Mutating a minibinder against 6-carboxy-5,6,7,8-tetrahydropterin synthase

The target, 6-carboxy-5,6,7,8-tetrahydropterin synthase from Gammaproteobacteria, had this sequence: MLDNNTFMIKVTIKHAFQAAVSLRNYDGPCAQLHGHTYKVSATFSAIKTTNDMVIDFYEAKKWIEETVKPLDYSHINTVKPFDRINPTSENICYWIYQTLQEKIPNSIAIQSVTLAENDTCHVTYEPDAKNQ

The starting binder, 87 residues long, had this one: GKREVLEEMLEEVQKLVERPDISGEEFGDELAEIVDKQMEKGLLSFETVFEIVRALDEVVDHKKDKESAKKYGEKIIELLEKLLEKQ

Co-folded model of the target and the binder:
């Protein structure tokens, strides 16, 4: 009998996109139309049950690219659901998680999604395990 | 609280789905107003808001086809019932 040692692995993929936003119901400078180079970092996990690759970097990068494609080079306020939901970085981050969740295989979980609007400010969504 | 908002939304959507002689566009517009009114109360979690808005967007995307718009509207009823069970 071959021993199958199993353990959880985590893979982090980073991607950047450019977009403009304005915040609704807000009196600060972000209420005016302004731009960011957003940086997305998604950490995926899976149980490694074979000696083969369980999370393919190339596929994972495509999942993220396809997820953010509607936001890239856009005015996010005009992109559903942000024509109704305020496009805060918190809400955009959650939307990226939700949309990404639809694209990944059932054997892979999202541990976290981080969205940085600049070099110093970022937001991270960590899903509750029961929501996956 | 959150439960009351979901219950009111469910009741309003059920009444809307049951209306005869409504166009798909009018159905979509009325549904969006119901959702907006309840969301303005600020009592729903952002996760719940995203689920509801996503379902609403399906109705809006199909509002030129009355049968499809109503079919997606009935899925909103199912979503609301499921959310209320989790309360």
């Amino acid at each position: 009998m071959l021993d199958n040692n199993t353990f959880m692995i985590k893979v982090t993929i980073k991607h950047a996109f450019q977009a403009a936003v304005s915040l609704r119901n807000y009196d600060g400078p972000c209420a005016q139309l302004h731009g960011h180079t957003y940086k997305v970092s998604a950490t995926f996990s899976a149980i490694k049950t074979t000696n083969d690759m369980v999370i393919d970097f190339y596929e994972a990068k495509k999942w993220i690219e396809e997820t953010v494609k509607p936001l890239d080079y856009s005015h996010i306020n005009t992109v559903k659901p942000f024509d109704r939901i305020n496009p805060t970085s918190e809400n955009i981050c959650y939307w990226i998680y939700q949309t990404l969740q639809e694209k990944i295989p059932n054997s892979i979980a999202i541990q976290s999604v981080t969205l940085a609007e600049n070099d110093t400010c970022h937001v991270t969504y960590e899903p509750d395990a029961k929501n996956q | 609280g959150k439960r009351e908002v979901l219950e009111e939304m469910l009741e309003e959507v059920q009444k809307l789905v049951e209306r005869p002689d409504i166009s798909g566009e009018e159905f979509g517009d009325e549904l969006a107003e119901i959702v907006d009114k309840q969301m303005e109360k600020g009592l729903l979690s952002f996760e719940t808001v995203f689920e509801i808005v996503r379902a609403l967007d399906e109705v809006v995307d199909h509002k030129k086809d009355k049968e499809s718009a109503k079919k997606y509207g009935e899925k909103i009823i199912e979503l609301l019932e499921k959310l209320l069970e989790k309360q």

The site included a hydrophobic patch formed by target Pro81, Ile85, Tyr94 and Trp95, with charged Lys80, Asp83, Arg84 and Glu102 nearby. The binder met it mainly through helix 3, with some help from helix 2. All structures and binding outcomes here were computed, and none was tested experimentally. Each round mutated the parent sequence, meaning the best binder so far, and was judged against it.

Round 1 put glutamine in place of both Asp36 and Glu47, glutamate in place of Asp57 and leucine in place of Asp61. The modelled complex appeared far less stable, with no reliable pose. Asp36 and Asp61 had formed salt bridges to target Arg84 and Lys80, which neutral replacements could not reproduce.

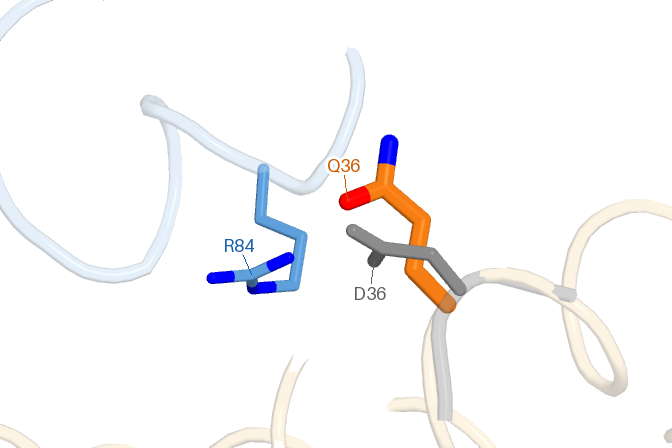
Glutamine in place of Asp36, overlaid on the parent's pose near Arg84, with the old side chain gray, the new one orange and the target blue. These views use one predicted model apiece and draw its polar contacts as dashes; a bond that most other predictions lack is treated as absent in the text.

Round 2 brought leucine in place of Met39, valine in place of Phe46, lysine in place of Glu51 and glutamine in place of Leu56. The variant was predicted to bind much more loosely and could not be placed with confidence. Phe46 had lain against target Tyr94 and Tyr125, and Met39 and Leu56 against target Arg84, so smaller or more polar side chains may have weakened that packing. Glu51 had no lasting contact.

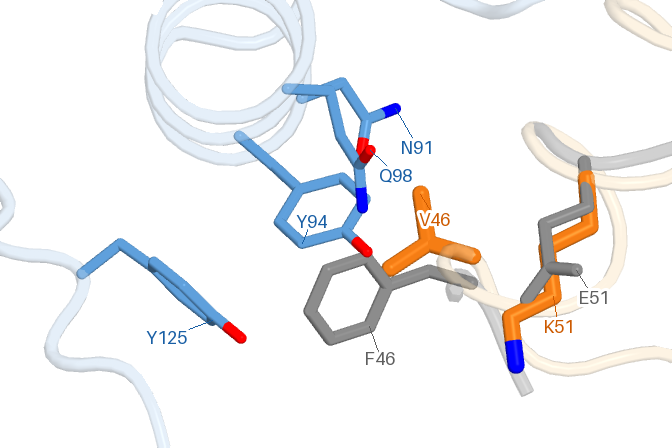
Valine in place of Phe46 and lysine in place of Glu51, with target Asn91, Tyr94, Gln98 and Tyr125.

With serine in place of Phe50 and tyrosine in place of Arg54, round 3 was expected to grip far more loosely, and its position was uncertain. Phe50 had nestled among target Pro81, Ile85, Asn91, Tyr94 and Trp95, a space that small, polar serine could hardly fill. Tyrosine also lacked the charge for Arg54's salt bridge to target Glu102.

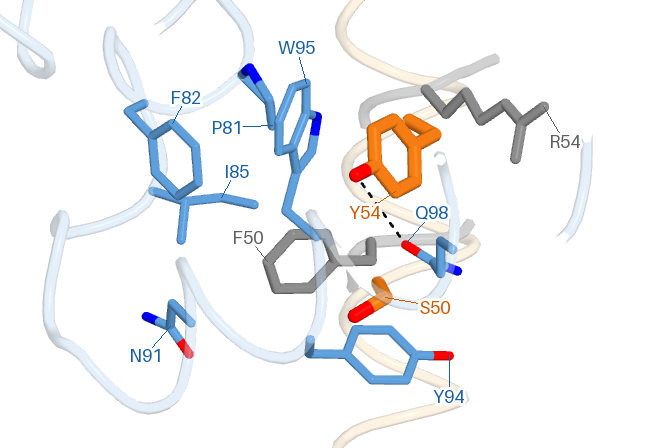
Serine in place of Phe50 and tyrosine in place of Arg54, near target Ile85, Tyr94 and Trp95.

Round 4 tried leucine in place of Phe46 and tryptophan in place of Phe50, and the prediction was a probable loss in affinity. No dependable pose emerged. Both positions stayed hydrophobic, suggesting that shape mattered too.

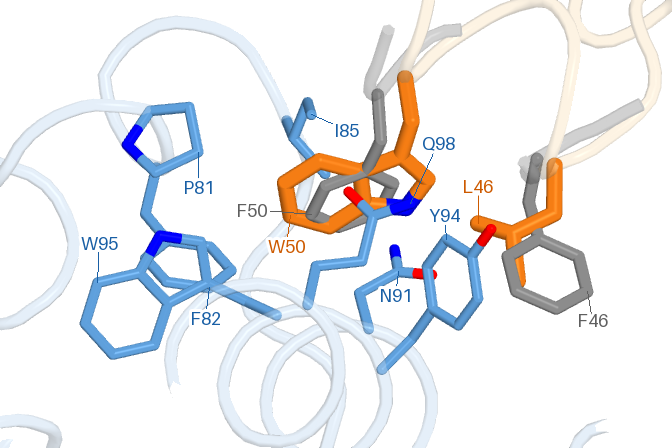
Leucine in place of Phe46 and tryptophan in place of Phe50, near target Ile85, Tyr94 and Trp95.

With glutamate in place of Lys2 and aspartate in place of Glu67, computed affinity in round 5 came out higher, and this became the parent sequence. Neither position, in helices 1 and 4, touched the target steadily before or after, so the contacts did not explain the gain.

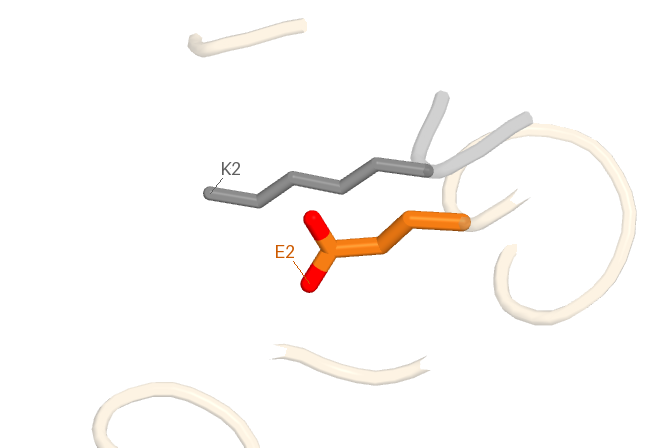
Glutamate in place of Lys2, with no target residue close enough to draw.

Round 6 placed glutamate in place of Asp36 and methionine in place of Phe50. According to the prediction, it bound far worse, without a settled pose. Glutamate kept the charge that had paired with target Arg84, so suspicion fell more on losing the rigid ring in the hydrophobic patch.

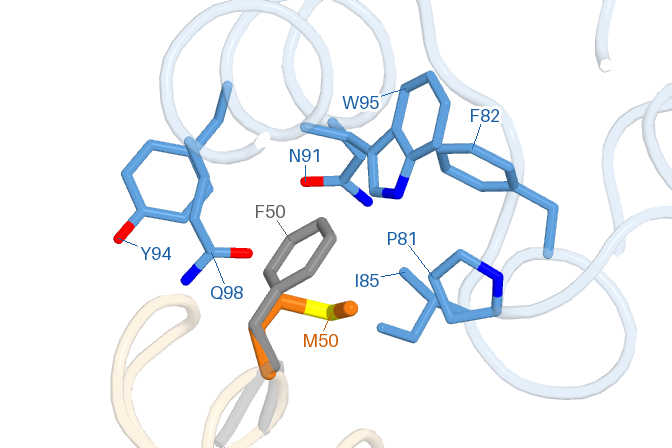
Methionine in place of Phe50, overlaid on the parent's pose near target Ile85, Tyr94 and Trp95.

Round 7 combined tryptophan in place of both Phe46 and Phe50, aspartate in place of Glu47 and glutamate in place of Asp57. The modelled complex looked much less stable and had no trustworthy arrangement. The acidic swaps preserved charge, but two larger rings may have crowded target Tyr94, which both phenylalanines had touched.

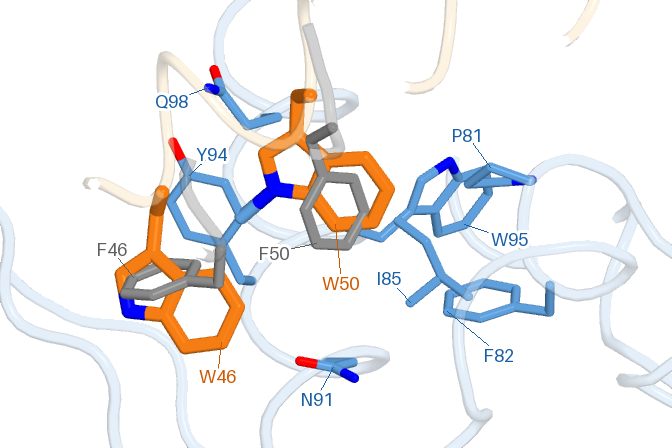
Tryptophan in place of Phe46 and Phe50, near target Ile85, Tyr94 and Trp95.

With methionine in place of Phe46 and valine in place of Phe50, round 8 was predicted to bind far more loosely, and its placement was unresolved. Short, branched valine probably could not span the patch from target Pro81 to Trp95 as the ring had.

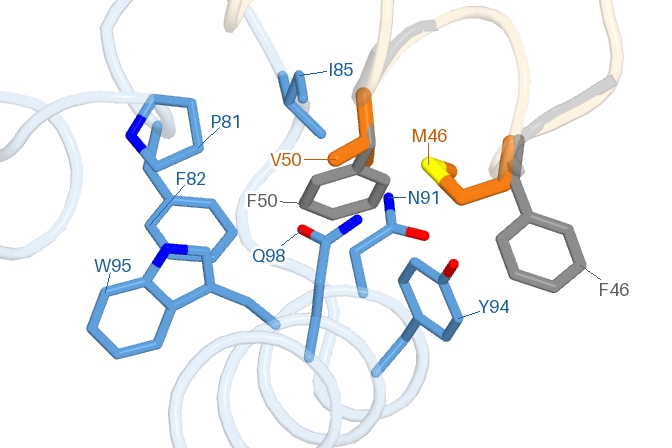
Methionine in place of Phe46 and valine in place of Phe50, overlaid on the parent's pose near target Ile85, Tyr94 and Trp95.

Round 9 introduced glutamate in place of Ala32, aspartate in place of both Glu47 and Leu56, and isoleucine in place of Val53. The expected grip was much weaker, with no convincing pose. Ala32 had grazed target Arg84, while Val53 and Leu56 had packed against it. Acids might seem suited to an arginine, but its hydrocarbon stem may have needed nonpolar cover.

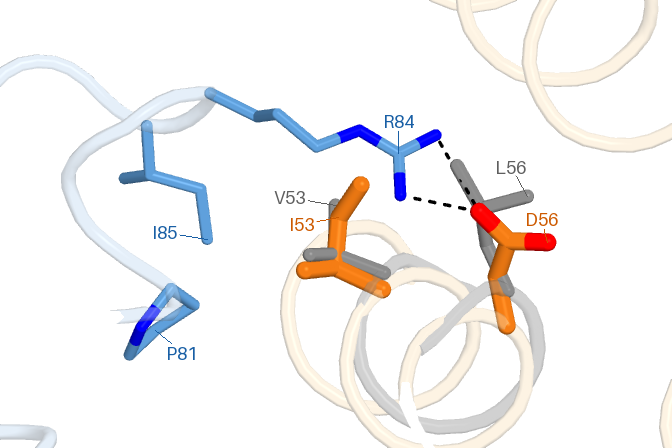
Isoleucine in place of Val53 and aspartate in place of Leu56, with target Pro81, Arg84 and Ile85.

Round 10 used leucine in place of Met39 and alanine in place of Glu85, and predicted affinity fell. Met39's faint touch on target Arg84 disappeared, although binder Asp57 gained a salt bridge to that arginine. Binder position 85 stayed out of contact, and these shifts left the loss largely unexplained.

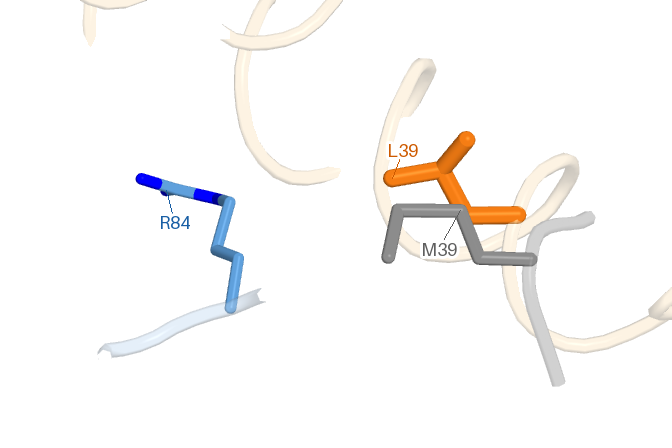
Leucine in place of Met39, beside target Arg84.

Round 11 put glycine in place of Ala32, methionine in place of Phe46, tyrosine in place of Asp57 and glutamate in place of Val60. Computed affinity rose, and the variant became the parent sequence. Asp57 had sat near the like charge of target Asp83, whereas tyrosine hydrogen-bonded to it and packed against target Lys80, Pro81 and Arg84. Val60 had only brushed target Lys80, but Glu60 formed a salt bridge to target Arg84. Met46 reached target Tyr94 and Tyr125, and Gly32 still just grazed Arg84. Together, these changes apparently outweighed losing binder Asp61's bridge to target Lys80 and binder Val53's contact with target Pro81.

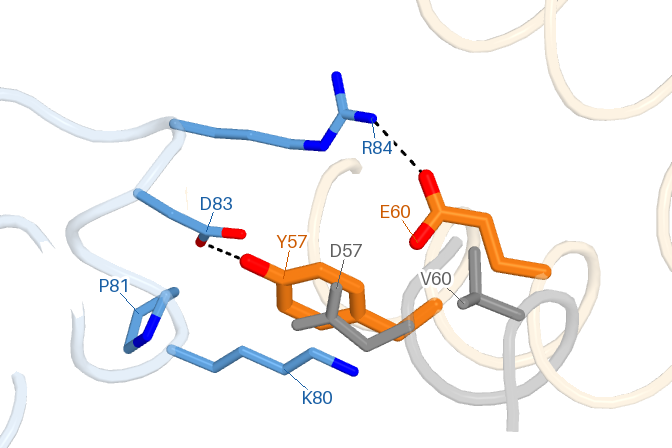
Tyrosine in place of Asp57 and glutamate in place of Val60, with target Lys80, Pro81, Asp83 and Arg84.

Round 12 had serine in place of Asp36, isoleucine in place of Met46, histidine in place of Arg54 and phenylalanine in place of Leu56. It was predicted to bind far worse. The salt bridges from binder positions 36 and 54 to target Arg84 and Glu102 vanished, a plausible cause. Ile46 kept target Tyr94 but lost Tyr125, and while Phe56 still leaned on target Arg84, binder Met39 no longer did.

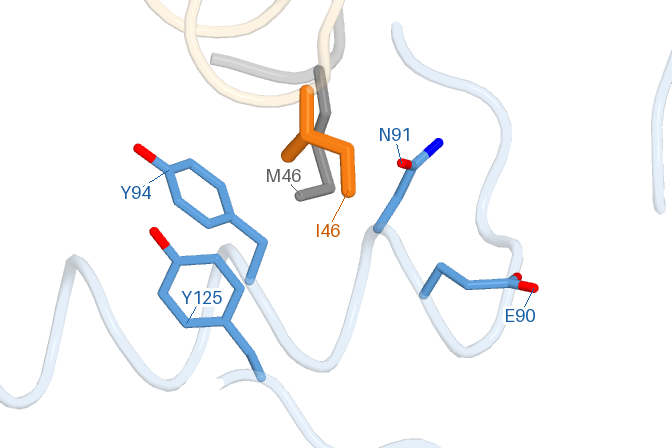
Isoleucine in place of Met46, with target Glu90, Asn91, Tyr94 and Tyr125.

Carrying alanine in place of Met46 and leucine in place of Phe50, the round 13 complex appeared far less stable in the model, with no clear pose. Both side chains shrank, probably leaving gaps around target Tyr94.

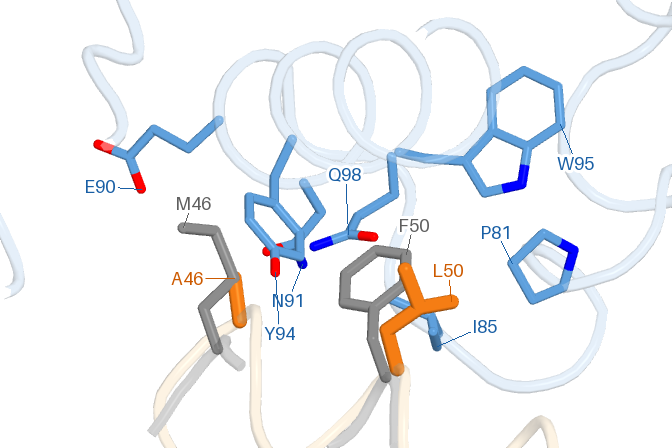
Alanine in place of Met46 and leucine in place of Phe50, near target Ile85, Tyr94 and Trp95.

With methionine in place of Val53 and asparagine in place of Tyr57, round 14 was predicted to bind much more loosely and could not be reliably positioned. Asparagine could offer hydrogen bonds but lacked the ring that had covered target Lys80, Pro81 and Arg84. Methionine may also have been too long for valine's spot against target Ile85.

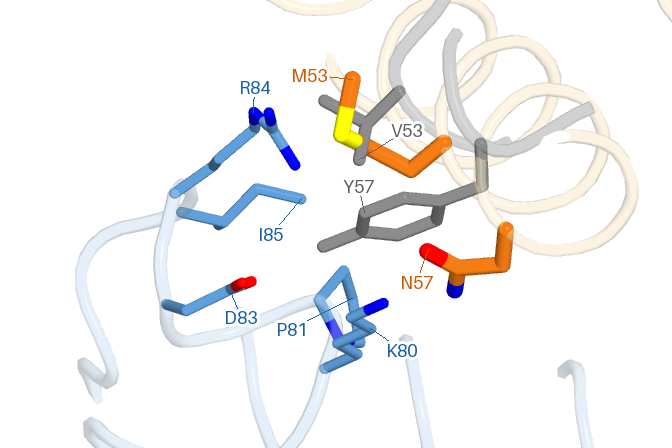
Methionine in place of Val53 and asparagine in place of Tyr57, near target Pro81, Asp83, Arg84 and Ile85.

Round 15 set proline in place of Phe50 and glycine in place of Glu60. The expected grip was far looser, and the binding geometry was undetermined. Besides removing the ring and a salt bridge to target Arg84, the pair put two poor helix formers into helix 3.

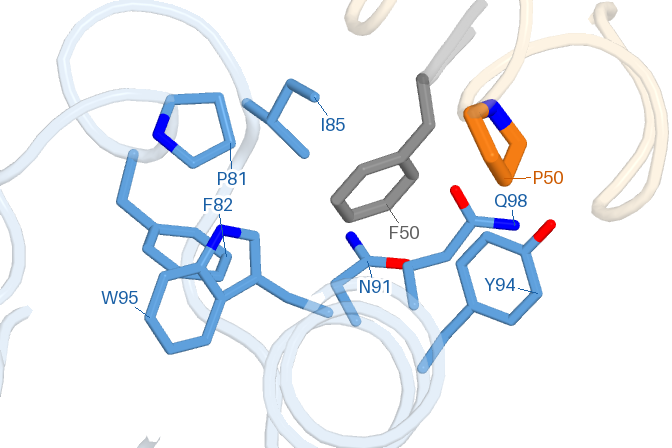
Proline in place of Phe50, overlaid on the parent's pose near target Ile85, Tyr94 and Trp95.

Round 16 tried valine in place of both Gly32 and Glu60, and the prediction pointed to a large loss in affinity. Position 32 still only skimmed target Arg84, while position 60 lost its salt bridge and binder Met39 lost its packing there. A looser hold on that arginine was the likely explanation.

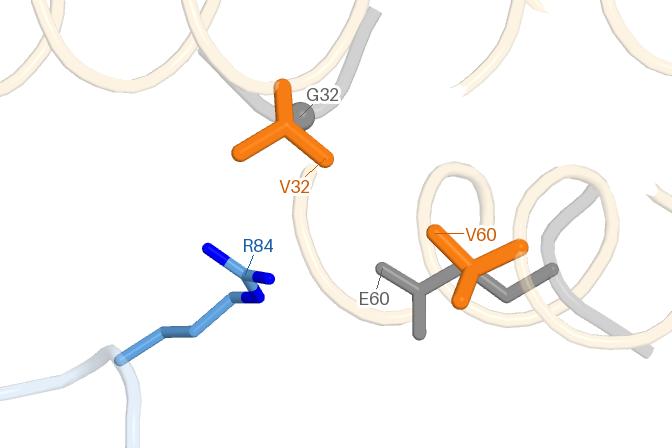
Valine in place of Gly32 and Glu60, with target Arg84.

With lysine in place of Met46 and valine in place of Glu47, computed affinity in round 17 came out lower. Both positions still touched target Tyr94, and Lys46 traded packing on target Tyr125 for a hydrogen bond to target Asn91. That bond may not have repaid the cost of partly burying a charge.

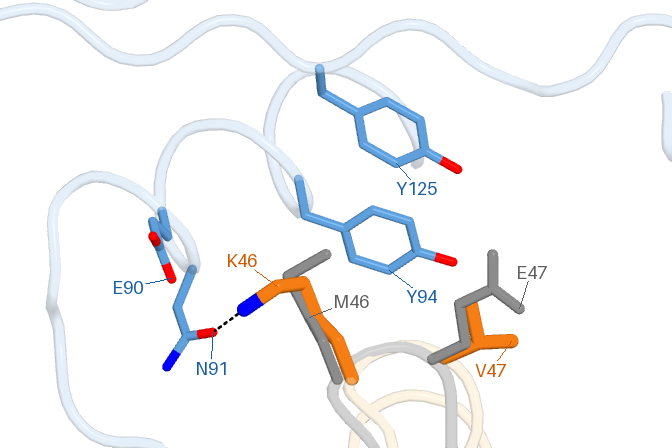
Lysine in place of Met46 and valine in place of Glu47, with target Glu90, Asn91, Tyr94 and Tyr125.

Round 18 put leucine in place of Met39 and arginine in place of Val49. According to the prediction it bound better, and it became the parent sequence. Arg49 kept valine's packing on target Ile85 and added a hydrogen bond to target Asn91, as suits a long stem with a polar tip. Leu39 packed on target Arg84 as methionine had, and binder Met46 gained contact with target Glu90. Arginine seemed the likelier contributor, though it was never tested alone.

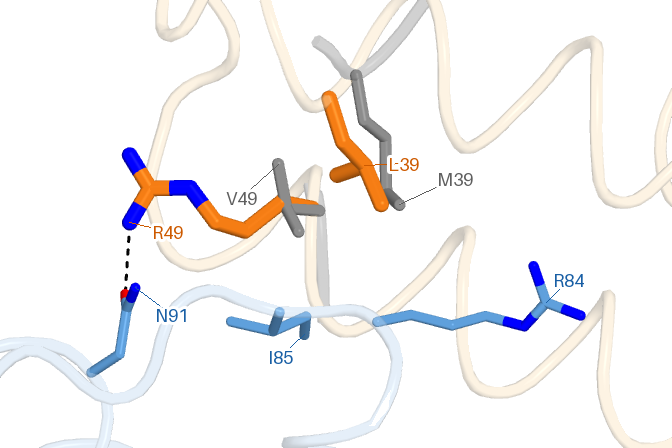
Leucine in place of Met39 and arginine in place of Val49, with target Arg84, Ile85 and Asn91.

That design was the best overall, with a confidently modelled interface and far better predicted binding than the start. It carried the mutations of rounds 5, 11 and 18: GEREVLEEMLEEVQKLVERPDISGEEFGDELGEIVDKQLEKGLLSMETRFEIVRALYEVEDHKKDKDSAKKYGEKIIELLEKLLEKQ

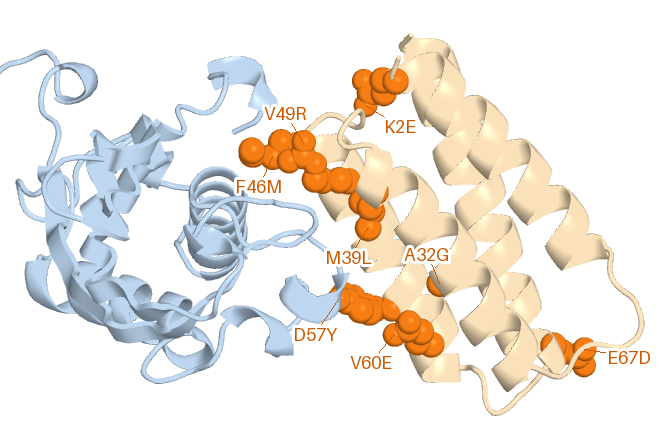
The final complex, with the target pale blue, the binder pale orange and side chains that differ from the start as orange spheres.

For this target, the predictions favored phenylalanine at binder position 50, set among target Pro81, Ile85, Asn91, Tyr94 and Trp95. Every variant replacing it fared worse, although each carried other mutations too. Beside it they favored flexible, nonpolar Met46 against target Tyr94, compact Val53 against target Ile85, and long Arg49 reaching target Asn91. Target Arg84 was best served by acids at binder positions 36 and 60, with leucines at 39 and 56 for packing. Binder Tyr57 supplied a ring for target Lys80 and Pro81 and a hydrogen bond to target Asp83, while binder Arg54 supplied a positive charge for target Glu102. The predictions argued against resizing Phe50, neutralizing those salt bridges, or placing charges at binder positions 46 and 56, with the caution that no mutation was tested by itself.